User: The target is a PqqD family protein from Adlercreutzia: MKTRSLAPGAYLARSGQGVSLYDADGKCFAMNKMGGSILALALTGLSAEGIADALRHYFNGTPTQSRDEVAAWLDEMEASGFLNS

The starting minibinder is: SRGEAVIGLELGPPGSGRIVFPMDDPEEAERIQRRIDAAPPEEALRIIVEKLLRLFLESPNEVGRPSPPREDEQSEEEREREARERREFAERQ

Modelled complex:
């Protein structure tokens, strides 16, 4: 089970349409509400399964990502340099 | 004026990252920030994340599949304003 944190110097902020993530160089990367939600939940230390459960709770009545989809997205974020494990 | 209020939480030692979200309602922002400041670290994080999720639910924007991050186009004015807000929040800590 991976423990995840933001890359050094990274900064997460809500934007008007979703979430903006700034890296240490100041580049701004936008993501939608679901991506921002997954990221924020991951920072609390939840596993991919825990995140999927939380999404079902908070977005009740709307299809949400499975554990495997959450894990794949978080792996992509790490591979892109936004998360460390 | 608009976007003055924020809530926020430092995630670790200085420079390790933080969560900072502007809010439309300054009174609500202050109320939530007091709860965050008074709570133990694990609870503080849960409070700010739960509020973020509630704001996303109430937003007119659609909830959908996550997108990969991509470089966003911002005006220099927007970039400078956000950098200023970031500094101002850090100074209040």
């Amino acid at each position: 089970m991976k423990t995840r944190s933001l890359a050094p110097g990274a900064y997460l902020a809500r934007s008007g349409q979703g979430v903006s993530l700034y890296d240490a160089d100041g580049k701004c990367f936008a993501m939608n509400k679901m991506g921002g939600s997954i990221l924020a939940l991951a920072l609390t230390g939840l596993s991919a399964e825990g995140i999927a459960d939380a999404l079902r709770h908070y977005f009740n009545g709307t299809p949400t990502q499975s554990r495997d989809e959450v894990a794949a997205w978080l792996d992509e974020m790490e591979a892109s340099g936004f998360l460390n494990s | 004026s608009r976007g003055e209020a924020v809530i926020g939480l430092e995630l670790g030692p200085p420079g390790s990252g933080r969560i900072v979200f502007p809010m439309d309602d300054p009174e609500e922002a202050e109320r939530i920030q007091r709860r965050i400041d008074a709570a133990p670290p694990e609870e503080a994080l849960r409070i700010i994340v739960e509020k973020l999720l509630r704001l996303f639910l109430e937003s007119p924007n659609e909830v959908g599949r996550p997108s990969p991050p991509r470089e966003d186009e911002q005006s220099e004015e927007e970039r400078e304003r956000e950098a200023r807000e970031r500094r101002e929040f850090a100074e209040r800590q």

How does it sit on the target?

Advisor: It has no reliably predicted pose, so its contacts are unknown. All structures and binding effects here are computed, not measured.

User: The first round substitutes a binder loop residue, S67V. Is that a better binder than the start, our reference?

Advisor: No, they are predicted to be on par. Valine replaces the hydroxyl with a greasier side chain, but the pose remains uncertain. The reference changes only when a variant beats it.

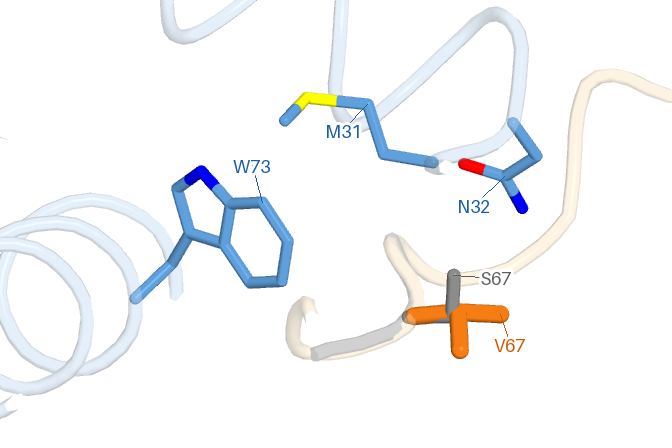
S67V near target M31, N32 and W73, with the old side chain gray, the new one orange and target residues blue. Throughout, dashed lines are the polar contacts of just the one model drawn; the text goes by what most predictions agree on, which may be fewer bonds.

User: Assume I19A/P66V, in the second strand and a loop. Is binding predicted to drop?

Advisor: Yes, it is. Losing hydrophobic bulk or proline's rigidity might be responsible, but there is no dependable pose to check.

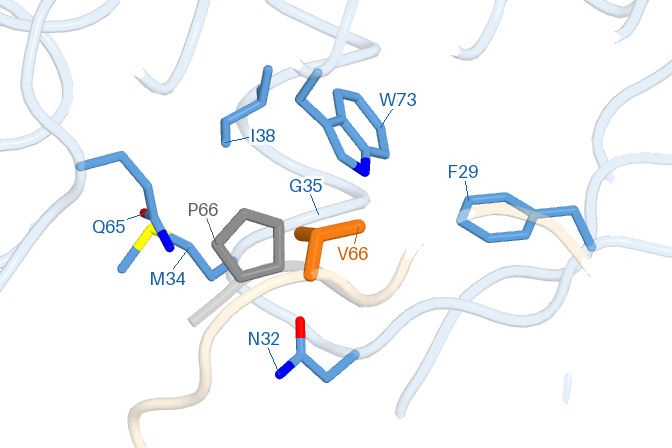
P66V near target M34, I38, Q65 and W73.

User: Does F21A/S67N, in the same strand and loop, retain, exceed or fall short of the reference's binding?

Advisor: It is predicted to fall short. An aromatic ring goes and a polar residue grows, but with placement still unclear, neither can be blamed.

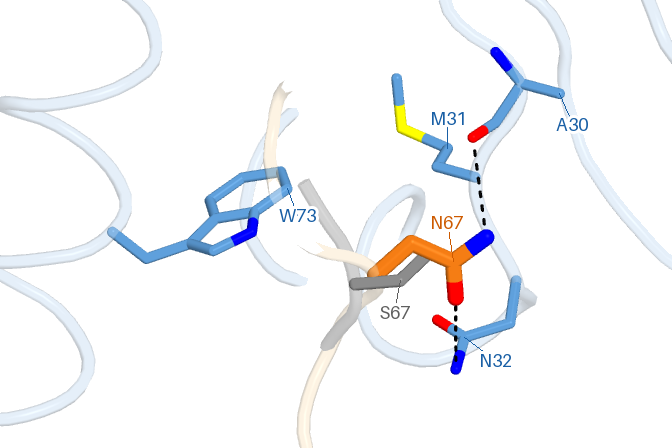
S67N near target A30, M31, N32 and W73.

User: How does the loop variant E62F/R70K compare with the reference?

Advisor: It is expected to bind more weakly. Trading an acid for an aromatic ring is the bigger chemical change, though no reliable contacts explain the loss.

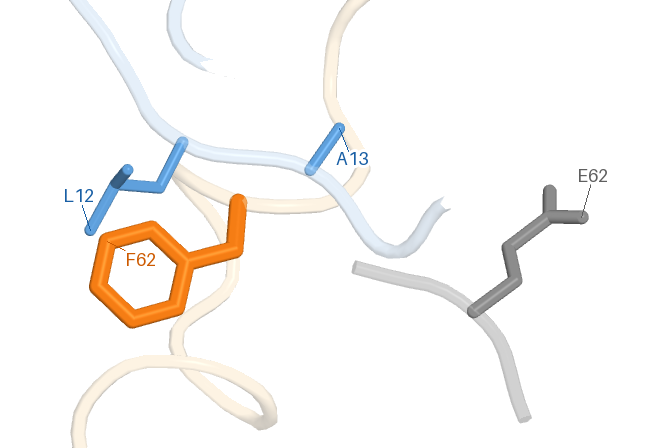
E62F near target L12 and A13, with the old binder laid onto the new pose.

User: Is P22D/F56E, in a loop and the second helix, a better binder?

Advisor: No, the predictions put it level. Two added acids leave the pose unresolved, and the start remains the reference.

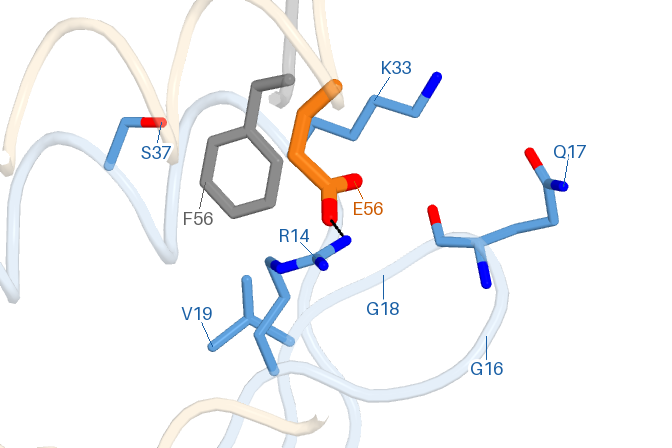
F56E near target R14, V19, K33 and S37.

User: Suppose the loop takes N61E. Does predicted binding drop?

Advisor: No, it is predicted to rise, and a confident pose appears. Binder E61 rests against target Q17, and its backbone hydrogen-bonds to target K33. A negative charge may suit that lysine's surroundings, although no salt bridge is modelled. This variant becomes the reference.

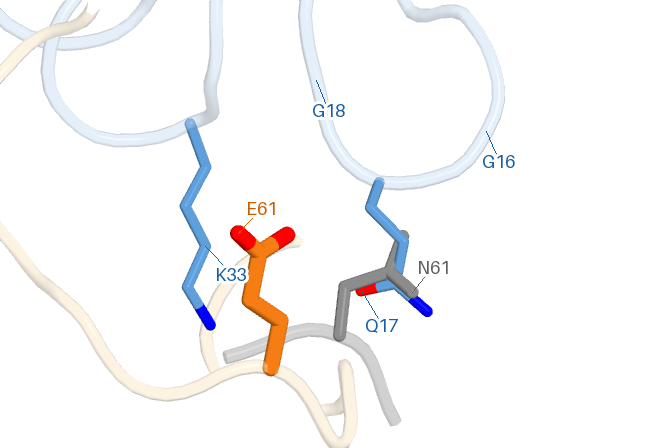
N61E near target G16, Q17, G18 and K33.

User: Binder loop residue Q74 hydrogen-bonds to target Y22 and lies against it and C28. Does Q74M retain, exceed or fall short of the reference's binding?

Advisor: It is predicted to retain it. Methionine makes no steady contact, which suggests that glutamine's contacts contribute little. Q74 stays.

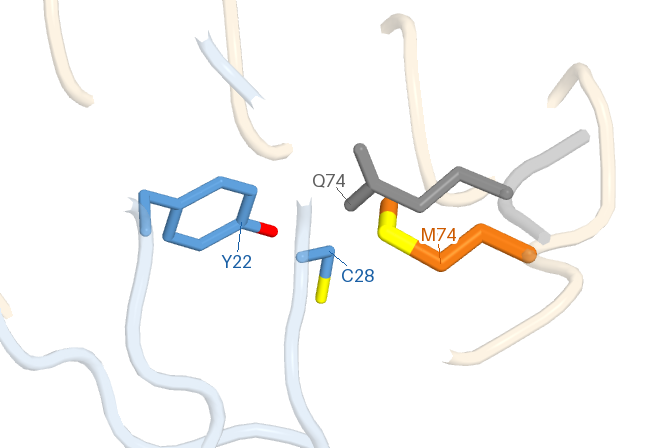
Q74M near target Y22 and C28.

User: In the binder's second helix, V49 meets target A40, L41 and T44, while loop residue S67 hydrogen-bonds with target N32. How does V49L/S67A compare?

Advisor: Its predicted binding is far weaker, and the pose becomes uncertain. Leucine may crowd the target helix, or losing serine's hydroxyl may loosen the loop. This round cannot separate the two.

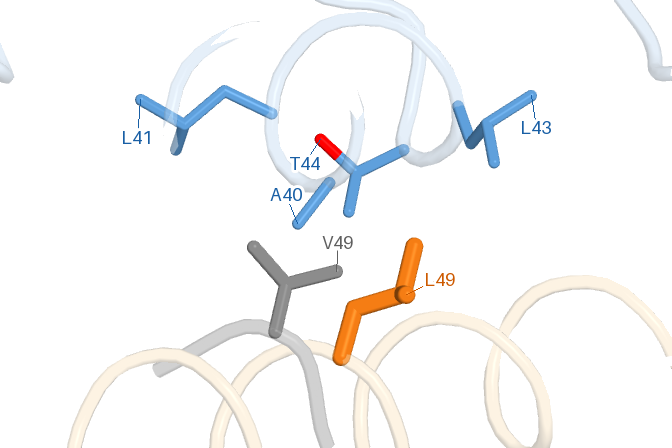
V49L near target A40, L41, L43 and T44.

User: Binder loop residue G64 only grazes target M34 and Q65. Is G64K a better binder?

Advisor: No, it is predicted to be much poorer, with no trustworthy pose. Glycine allows backbone angles and close approaches that other residues resist, so it may matter for loop shape despite touching so little.

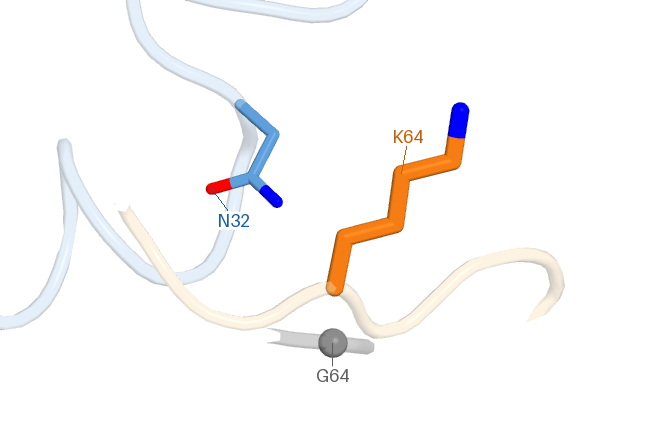
G64K near target N32.

User: Binder V49 sits against target A40, L41 and T44, and binder P66 against target M34, I38, Q65 and W73. With V49W/P66W, is binding expected to drop?

Advisor: Yes, it is expected to drop sharply, and the binder can no longer be placed reliably. One or both sites probably lack room for tryptophan.

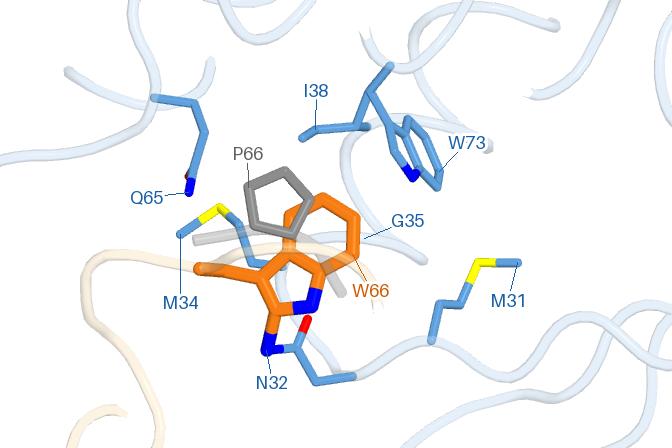
P66W near target M34, I38, Q65 and W73.

User: Binder G64 skims target M34 and Q65, and R86, in the binder's third helix, leans on target Y11. Does G64I/R86L match, exceed or fall short of the reference?

Advisor: It falls short in the predictions, leaving the pose in doubt. That again fits a need for glycine at 64, though R86L may contribute.

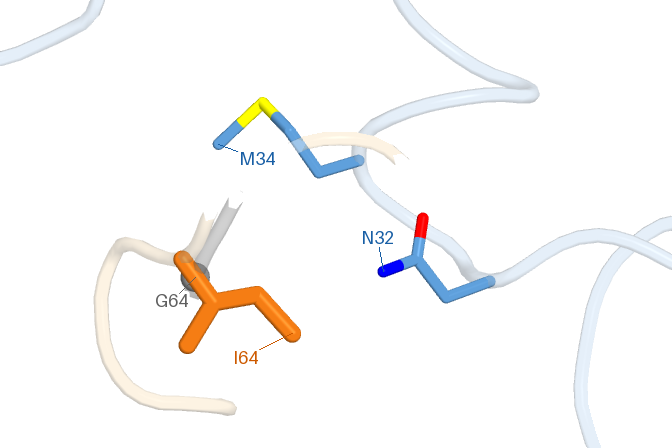
G64I near target N32 and M34.

User: L57, in the binder's second helix, touches target Y58 and F59, and loop residue D72 pairs its backbone with target C28. How does L57A/D72R bind?

Advisor: More tightly than the reference, as modelled. A57 keeps only target F59. R72 keeps the backbone bond, hydrogen-bonds to target S20 and lies along target C28 and A30, while binder E82 gains target Y11. Better coverage of the target's strands may help, as may less bulk at 57. Both substitutions carry forward.

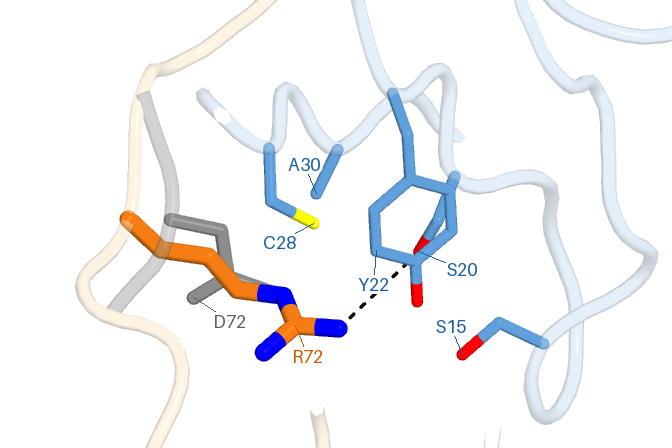
D72R near target S20, C28 and A30.

User: Given those contacts of binder R72 with target S20, C28 and A30, is R72L a better binder?

Advisor: No, they are computed to be on par. Leucine preserves the backbone bond and packing but loses the bond to S20. Binder Q74 and E82 also stop packing against target Y22 and Y11, respectively. Covering this surface seems to matter more than positive charge. R72 stays.

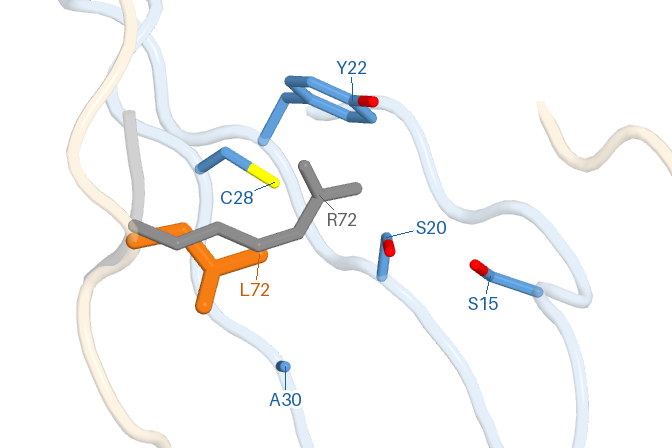
R72L near target S20, Y22, C28 and A30.

User: Binder strand residue R18 pairs its backbone with target A10 and L12 and touches Y11. Binder F56 contacts target R14, G18, V19, K33 and F59, with a backbone bond to K33. Would R18L/F56L lower binding?

Advisor: No, binding is predicted to rise. L18 keeps arginine's contacts. L56 gives up target R14 and F59, keeps the rest and adds S37. Binder S59 and P60 now meet target Q17, which also bonds to binder E61's backbone. The smaller residue at 56 may let this loop settle closer, though neither substitution is tested alone. Both join the reference.

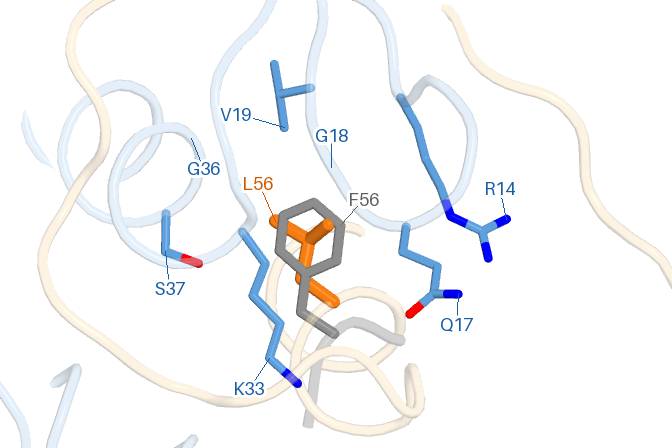
F56L near target G18, V19, K33 and S37.

User: Binder A57 touches target F59. Does A57V retain, exceed or fall short of the reference's binding?

Advisor: It is expected to retain it. Valine also reaches target Y58, and binder E61 gains contacts with target N32 and K33, but binder P69 leaves target W73. These shifts may offset each other. A57 stays.

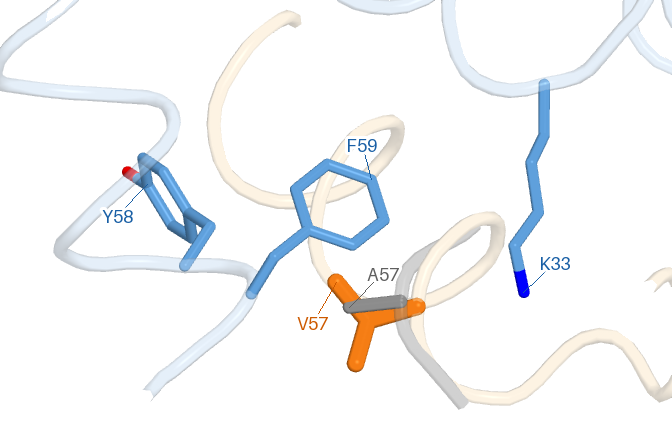
A57V near target K33, Y58 and F59.

User: In the binder's second strand, G17 brushes target A10 and F21 rests on target R14. How does G17M/F21Y compare?

Advisor: It is modelled to bind much as the reference does. M17 pairs its backbone with target A10 and L12 and touches Y11, while binder Y21 hardly reaches target R14. Elsewhere, contacts form with target P8, G9 and Y22, and binder Q74 leaves target C28. The added contacts bring no clear benefit, and neither substitution is kept.

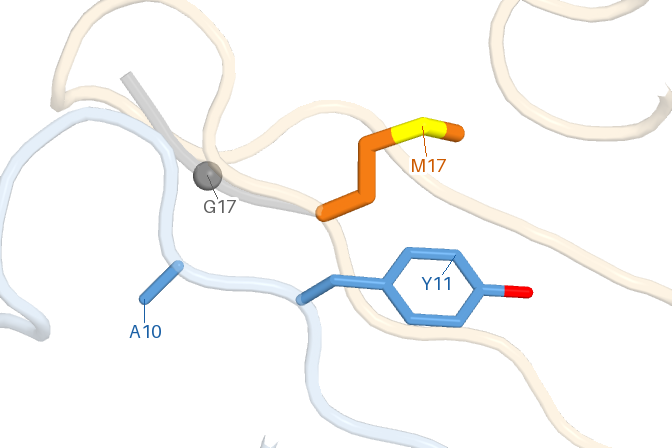
G17M near target A10 and Y11.

User: Binder S67 touches and hydrogen-bonds with target N32, and P69 in the same loop nestles among target F29, M31, W73, M77 and F82. Is S67I/P69W a better binder?

Advisor: No, it is predicted to be poorer. I67 touches N32 without the hydrogen bonds, and W69 meets target F29, S80 and F82. Binder R72 loses its bond to target S20 and its packing against C28, although binder I19, R46 and V63 gain contacts. Lost polar anchoring or a poorer fit in the hydrophobic patch could explain the drop.

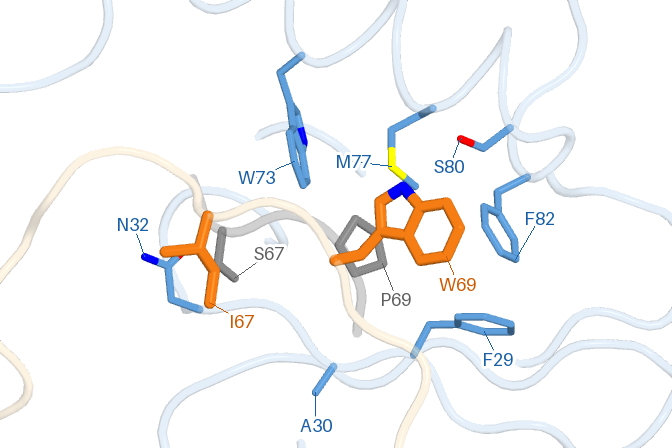
S67I/P69W near target F29, N32, W73, S80 and F82.

User: Binder A57 contacts target F59, and binder R86 contacts target Y11. Assume A57L/R86M. Is binding predicted to drop?

Advisor: Yes, it is. L57 adds target Y58 and M86 keeps Y11, but binder L56 loses target S37, E61 its backbone bond to target Q17, and P69 its contact with target W73. Leucine may displace its neighbors where alanine and valine fit, consistent with the earlier L57A round, but R86M could share the blame.

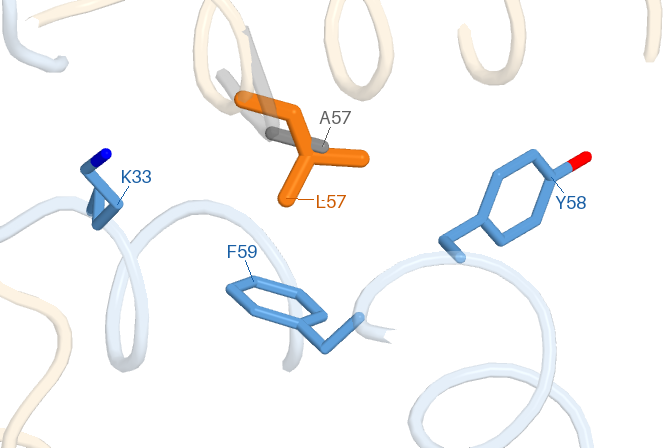
A57L near target K33, Y58 and F59.

User: Binder loop residue P68 scarcely reaches target A30 and W73. E82, in the binder's third helix, hydrogen-bonds to target Y11 and lies against it and Y22. Does P68W/E82V retain, exceed or fall short of the reference's binding?

Advisor: It is predicted to exceed it. W68 spreads over target E76, M77, S80 and F82, while binder V82 keeps only target Y22. Binder Q74, E78 and R86 gain hydrogen bonds to target G26, Y22 and G9, respectively, and binder P69 loses target W73. Burying more hydrophobic surface under tryptophan is a plausible reason, though E82V may also help. Both are kept.

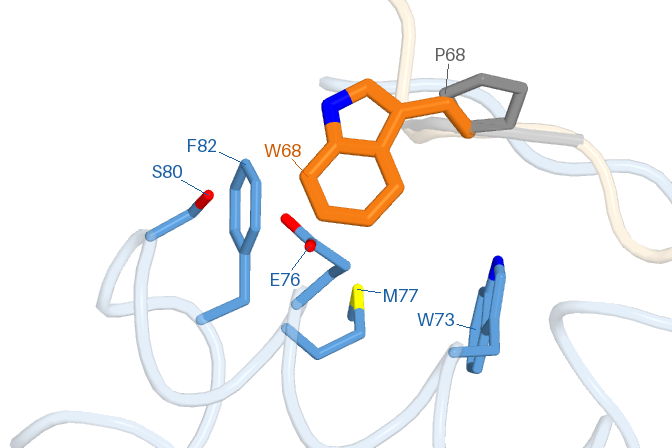
P68W near target W73, E76, M77, S80 and F82.

User: Which design ranks best overall?

Advisor: The one carrying R18L/F56L/L57A/N61E/P68W/D72R/E82V. It is predicted to bind far better than the start, with a confidently modelled interface.

Its sequence is: SRGEAVIGLELGPPGSGLIVFPMDDPEEAERIQRRIDAAPPEEALRIIVEKLLRLLAESPEEVGRPSWPREREQSEEERERVARERREFAERQ

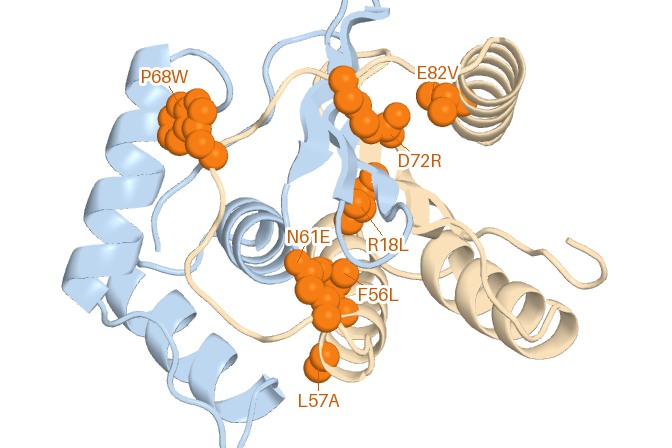
The whole final complex, with the target pale blue, the binder pale orange and side chains that differ from the start as orange spheres.

User: What does this target want from a binder?

Advisor: The predictions favor backbone pairing combined with well-sized hydrophobic side chains. Binder G17 and I19 pair with the target stretch from A10 to R14, and binder R70 and R72 with target A30 and C28. Arginine and leucine both serve at 72. In the binder's second helix, the favored set is valine at 49 and leucine at 53 against target L41 and its neighbors, leucine at 56, and alanine or valine at 57.

In the binder's long loop, the predictions favor glutamate at 61 beside target Q17 and K33, and glycine at 64, both supported by single substitutions. Paired substitutions point less firmly to prolines at 66 and 69, serine at 67 bonding to target N32, and tryptophan at 68 over target M77 and F82. They argue against replacing that glycine, removing that serine's hydroxyl, or adding bulk at binder positions 49, 66 and 69.